# Design review: a minibinder against a DUF47 family protein

The target is a DUF47 family protein from an Anaerolineales bacterium.

Target sequence: MTTPLTELISEHYDALVDEITKDAIRQITSYGDAPLRLTAERIERAIRAMADSIRLNDPEILKQHVTAVAAERQKEGYSAAELHAVIQIMRQHIQDLITKTYANEIERTGYLALVDIIMDAARMIISVAYLPEAKKT

Starting binder: NEKLEKILKKFVKVVKEIIEGVKDIFEEIAKNIVKVYVVLISYAIKALQGATEEEKKIIIEQFEELFEKQKEIAGDNEEAKKELDEILEELKKN

Here is the predicted structure of the unmutated complex.
């Protein structure tokens, strides 16, 4: 019986946002071109949507958030690959935190798997949102 | 519709069996994982209904990756792995 993942994320919220934002700005062109504060706010909202989805067991929260984000970023000229890259950065930081925190192998493996499927869901939603409207003439 | 709903129900049943069959998994974590899969497959099935052949290929590739991860979780549950393969083939036909 240990700290729920959502409480762990809450306890490390500021560090996660800061570390992920720094990596996104450094590694991803569109995030680096955006104002630092805007990128940080976007990362914060994404982590909150994920945490709320887990806490409430309501993945519709995540789906709605990612759908809206994909639409907005697409209009702003972000590529799907750039969105996939920030998802990978978020996955790495959260899974590193899980690995360092949970000594129990069963709990650790379960949370790693949960984060994996959440991030794969986000990636799939983005891929679908970026499908071309090839039938427009 | 009836066809896509059948596919979804079959997928939910199989995923639930796989996740609930994982020994020593915490019940709360298992419930979260199952619900994410259900929401994701429901979303993907809806996306397939309006997709071009190129779009279907992209969506199906995402499902193949998901199904491979689920088969790893299934471990030695060969019946569940076979059911996953059958579901994927049904999706490819649509």
């Amino acid at each position: 019986m240990t700290t729920p993942l959502t409480e762990l994320i809450s306890e490390h919220y500021d560090a996660l946002v800061d570390e992920i934002t720094k990596d996104a700005i450094r590694q991803i062109t569109s995030y680096g071109d955006a104002p630092l504060r805007l990128t940080a706010e976007r990362i914060e909202r994404a982590i909150r949507a994920m945490a709320d989805s887990i806490r409430l067991n309501d993945p519709e929260i995540l789906k709605q958030h990612v759908t809206a984000v994909a639409a907005e970023r697409q209009k702003e000229g972000y590529s799907a690959a750039e969105l996939h890259a920030v998802i990978q950065i978020m996955r790495q930081h959260i899974q590193d935190l899980i690995t360092k925190t949970y000594a129990n192998e069963i709990e650790r493996t379960g949370y790693l798997a949960l984060v994996d499927i959440i991030m794969d869901a986000a990636r799939m939603i983005i891929s679908v949102a970026y499908l071309p409207e090839a039938k427009k003439t | 519709n009836e066809k896509l709903e059948k596919i979804l129900k079959k997928f939910v049943k199989v995923v639930k069996e796989i996740i609930e069959g994982v020994k020593d998994i915490f019940e709360e974590i298992a419930k979260n994982i199952v619900k994410v899969y259900v929401v994701l497959i429901s979303y993907a099935i809806k996306a397939l209904q309006g997709a071009t052949e190129e779009e279907k290929k992209i969506i199906i590739e995402q499902f193949e990756e998901l199904f491979e991860k689920q088969k790893e979780i299934a471990g030695d549950n060969e019946e569940a792995k076979k059911e996953l393969d059958e579901i994927l083939e049904e999706l490819k036909k649509n």

All structures and shifts in binding described here come from computation, not from measurement.

## The central helix and the loop before it

The binder mutant L40→E is predicted to weaken binding relative to the starting design. L40, on the second helix, rests against the target's A121 and M124. Glutamate keeps these neighbours and also meets the target's D120, so the likely cost is a charge on a nonpolar patch, next to another acid.

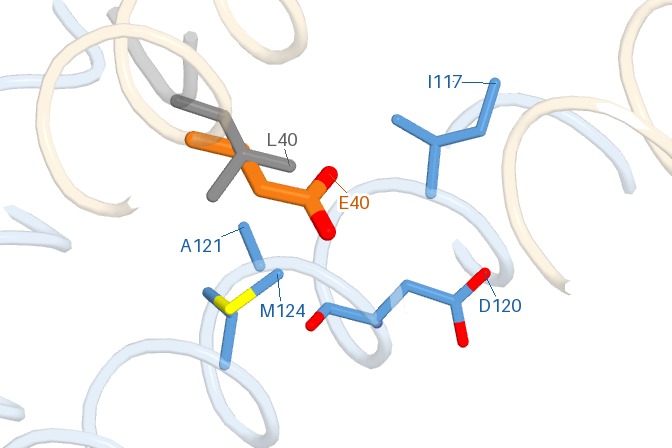
L40→E beside target D120, A121 and M124, with the old side chain gray, the new one orange and target residues blue. In every panel, a dashed line is a polar contact in that particular model; some don't hold up in repeat predictions, and the text doesn't count them.

With N32→E, the modelled interaction also gets weaker. Either side chain touches the target's N57 and L114, so the contacts offer no explanation, though a negative charge may be unwelcome here.

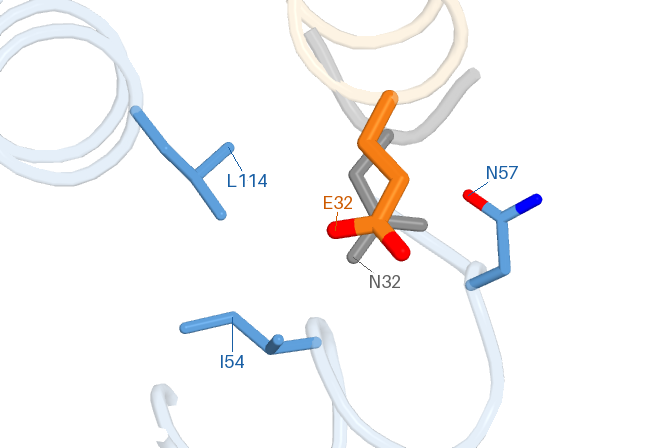
N32→E with target I54, N57 and L114.

F26→V + I29→V + I33→V + T52→L leaves predicted binding about the same. The binder shifts: position 26 trades the target's I106 for Y111, position 33 moves from target L114 to I117, and position 29 stays on target G110 and Y111. Binder L52 finds no lasting partner. New contacts from binder E28 to target P4 and L5 may offset the smaller side chains.

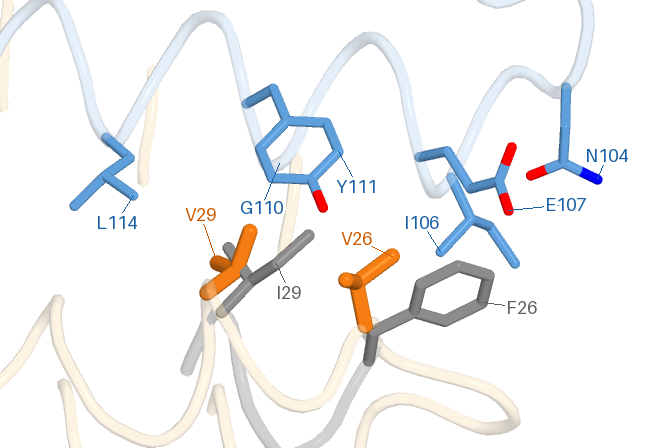
I29→V and F26→V near target I106, E107, G110 and Y111.

I29→H is predicted to weaken binding sharply. Isoleucine covers the target's G110 and Y111, whereas histidine lies against Y111 and L114, and binder F26 leaves target I106 and E107. A polar ring probably fits the surface over the glycine less well than an aliphatic group.

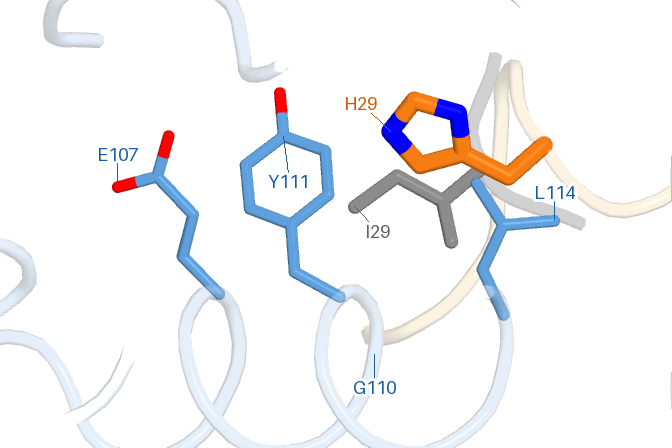
I29→H with target G110, Y111 and L114.

## Around the target's P59, M124 and V128

For K35→Y + Q62→Y, the modelled interaction gets weaker. Binder Y35 still touches the target's N57 and P59 but lacks the lysine's hydrogen bond to the N57 backbone. On the third helix, position 62 stays against target M124, while binder F63 loses M124 and binder I59 loses target L131. Either change could be responsible.

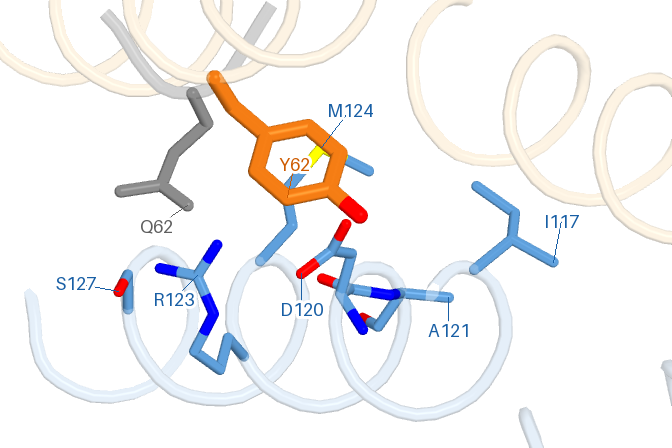
Q62→Y among target D120, R123, M124 and S127.

Y43→F is predicted to strengthen binding, and this mutant replaces the starting design as the running best. Both rings lie against the target's K63, I125 and V128. Since only the hydroxyl goes, this largely nonpolar site seems to prefer a ring with no polar group to satisfy.

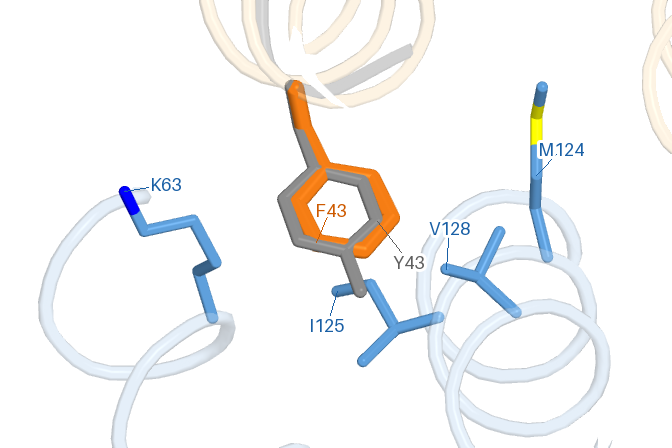
Y43→F with target K63, I125 and V128.

Repeated on this background, L40→E makes the modelled interaction much weaker. Glutamate again takes the leucine's place on the target's A121 and M124, which suggests a penalty for shielding a carboxylate from water.

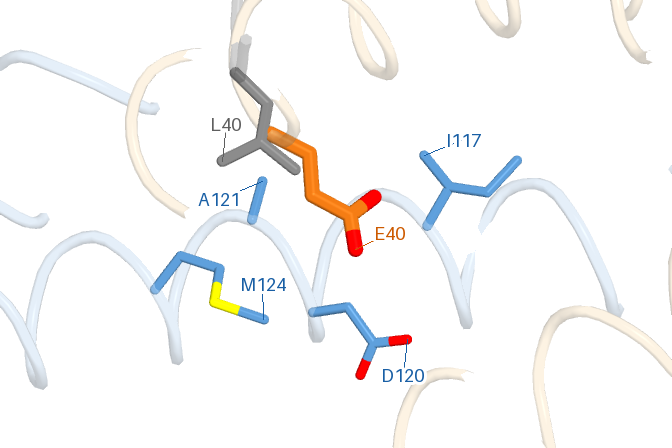
L40→E with target I117, D120, A121 and M124.

## The polar margins near the target's N57 and D120

I29→R + K31→L + K35→L + Y37→M is predicted to weaken binding greatly, and the mutant cannot be placed reliably on the target. In the running best, I29 covers target G110 and Y111, K31 grazes target N57, K35 bonds to that residue's backbone, and Y37 meets target I117. Adding charge at 29 or losing the hydrogen bond could hurt, but neither is isolated.

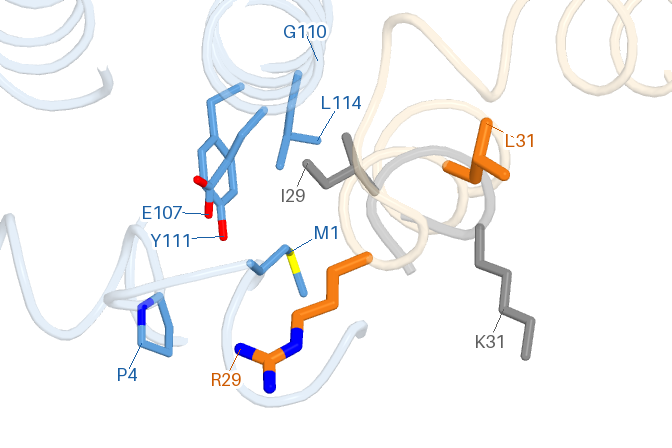
I29→R and K31→L, laid onto the earlier design's pose, near target M1, P4, G110 and Y111.

The modelled interaction weakens with I25→L + K69→A. Loop position 25 only brushes the target in either form. Alanine at 69 removes a salt bridge to the target's D120, a plausible cause even though it also ends the lysine's closeness to the positively charged target R91.

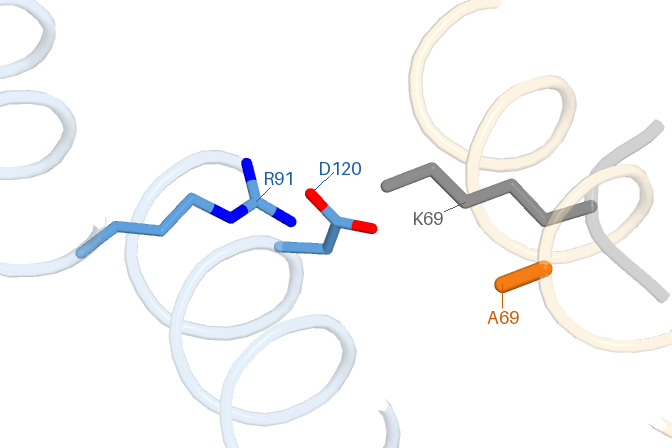
K69→A with target R91 and D120.

F11→Y + N32→Q is predicted to strengthen binding, and both changes join the running best. Binder N32 touches only the target's L114 in this background, while the longer glutamine also reaches target N57 and hydrogen-bonds to the backbone of target I54. Position 11, on the first helix, has no stable target contact either way. Glutamine is thus the likelier contributor, although it is not tested alone.

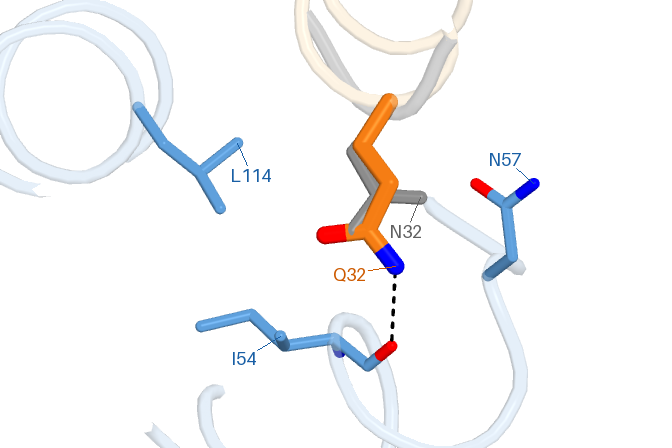
N32→Q with target I54, N57 and L114.

## The patch from the target's I106 to Y111

I29→V alone has little effect on predicted binding and is not kept. Valine covers the target's G110 and Y111 as isoleucine does, so the smaller branched side chain appears sufficient.

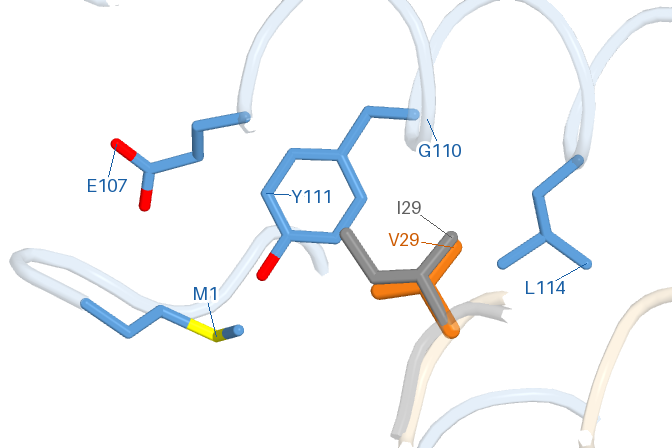
I29→V with target G110, Y111 and L114.

Under F26→P the modelled interaction holds roughly steady, and the running best stands. Proline retains the target's I106 and E107, while binder I25 settles onto target T109 and G110 and binder D24 leaves I106. The loop apparently needs no aromatic ring here.

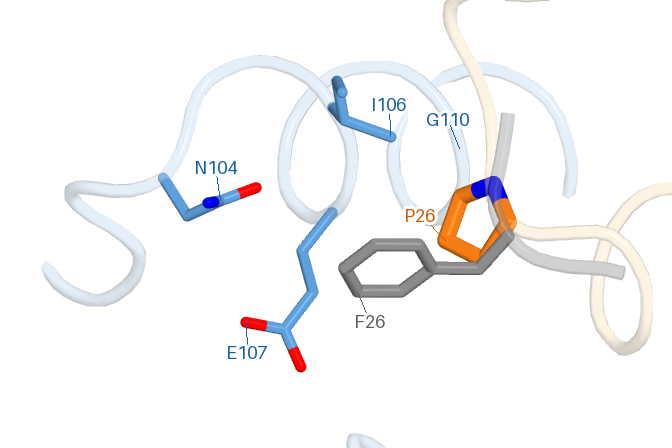
F26→P with target I106, E107 and G110.

I29→L + Q32→E is predicted to weaken binding markedly. Leucine remains on the target's G110 and Y111, but glutamate loses target L114 and the hydrogen bond to target I54. Unlike an amide, a carboxylate cannot donate to a backbone carbonyl. That and the earlier N32→E result point toward position 32, though leucine's different branching may contribute.

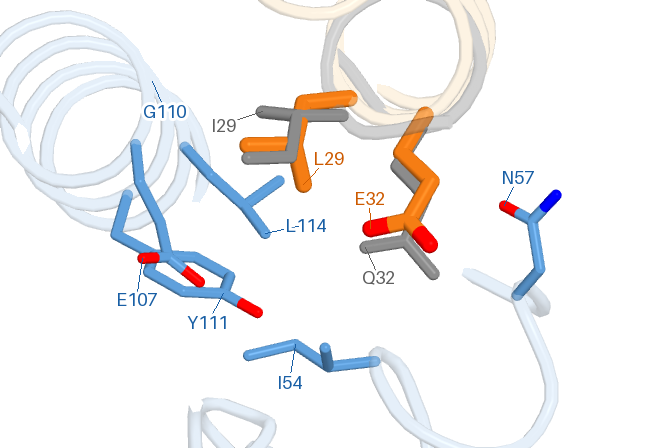
I29→L and Q32→E with target I54, N57, G110, Y111 and L114.

With F26→P + I29→V + L48→Y + I59→L, the modelled interaction gets stronger, and all four changes enter the running best. Binder P26 and V29 keep their predecessors' partners, and I25 gains the target's T109 and G110. Binder position 59 stays on target L131, while 48 has no persistent contact before or after. The changes at 26 and 29 are each about neutral alone, so the gain may come from the other two or from the combination; the contacts do not settle it.

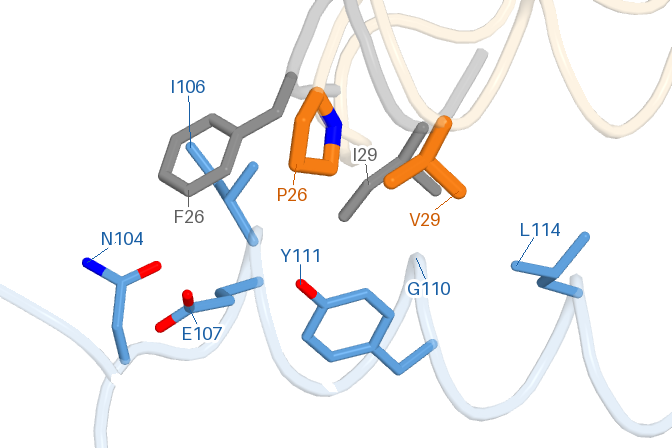
I29→V and F26→P near target I106, E107, G110 and Y111.

## The surface beside the target's K63

Y37→I + V39→I + F43→L + L59→F is predicted to weaken binding severely. Position 37 keeps the target's I117, but 39 loses target E60 and K63, and 43 gives up target K63 and V128 while gaining M124. Binder F59 spreads from target L131 onto M124 and S127, and the distant P26 loses its partners. Reshaping so much of the nonpolar face may unseat the binder, though no single change can be blamed.

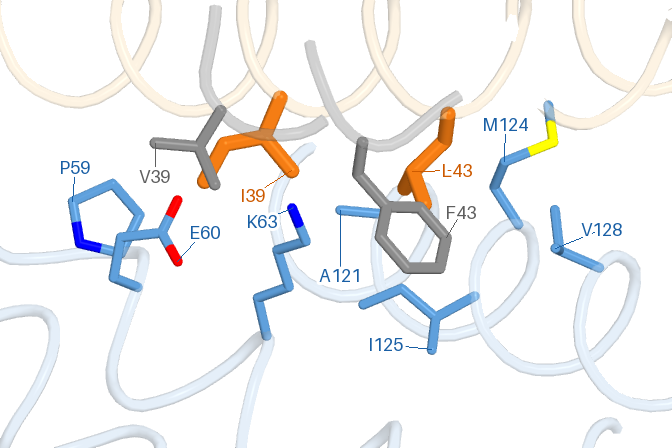
F43→L and V39→I with target P59, E60, K63, I125 and V128.

V39→T leaves modelled binding essentially unchanged and is not carried forward. Threonine, similar to valine in shape, keeps the target's P59 and K63 but loses E60. This partly polar site seems to tolerate a hydroxyl.

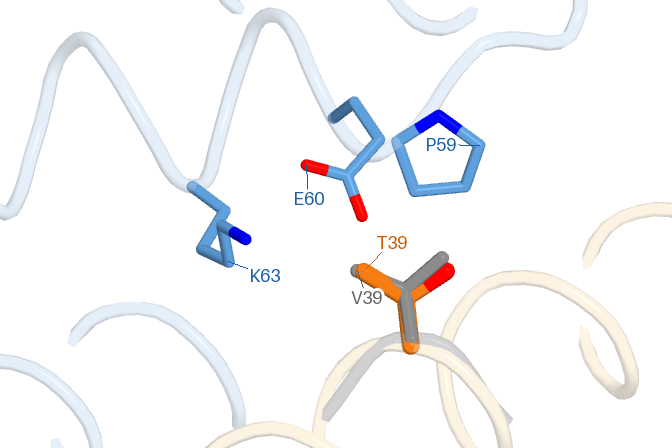
V39→T with target P59, E60 and K63.

## The interface as a whole

The best design carries F11→Y + F26→P + I29→V + N32→Q + Y43→F + L48→Y + I59→L. It has a confidently modelled interface and is predicted to bind far more strongly than the starting binder.

Final binder: NEKLEKILKKYVKVVKEIIEGVKDIPEEVAKQIVKVYVVLISFAIKAYQGATEEEKKILIEQFEELFEKQKEIAGDNEEAKKELDEILEELKKN

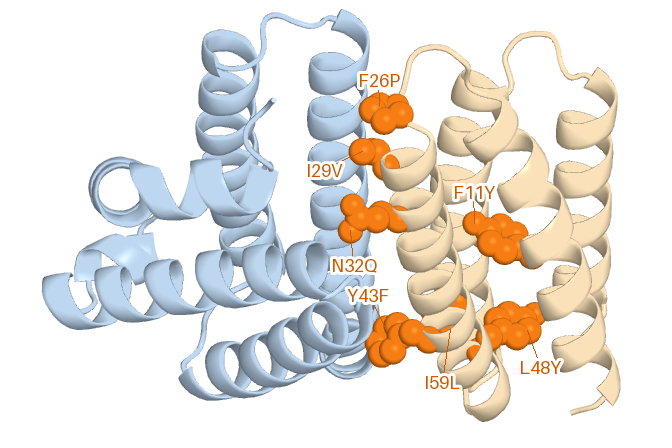
The final complex, with the target pale blue, the binder pale orange and side chains that differ from the start as orange spheres.

The predictions favor a nonpolar stripe along the binder's second helix: valine or isoleucine at 29 over target G110 and Y111, leucine at 40 on target A121 and M124, and phenylalanine at 43 against target K63, I125 and V128. Binder I33, V36 and Y37 fill in around target I117, while the third helix's I58 and L59 cover target L131.

At the margins, they favor hydrogen-bond donors and complementary charges. Binder Q32 and K35 reach the target backbone at I54 and N57 respectively, and binder K69 pairs with target D116 and D120. Binder E55 and E65 form salt bridges to target K135 and R123, though neither position is varied. There is room to vary position 26, which accepts proline, and 39, which accepts threonine.

The predictions argue against glutamate at 32 or 40 and histidine at 29. Less firmly, because these come only from combined changes, they also discourage arginine at 29, removing the lysine at 35 or 69, and giving up the aromatic ring at 43.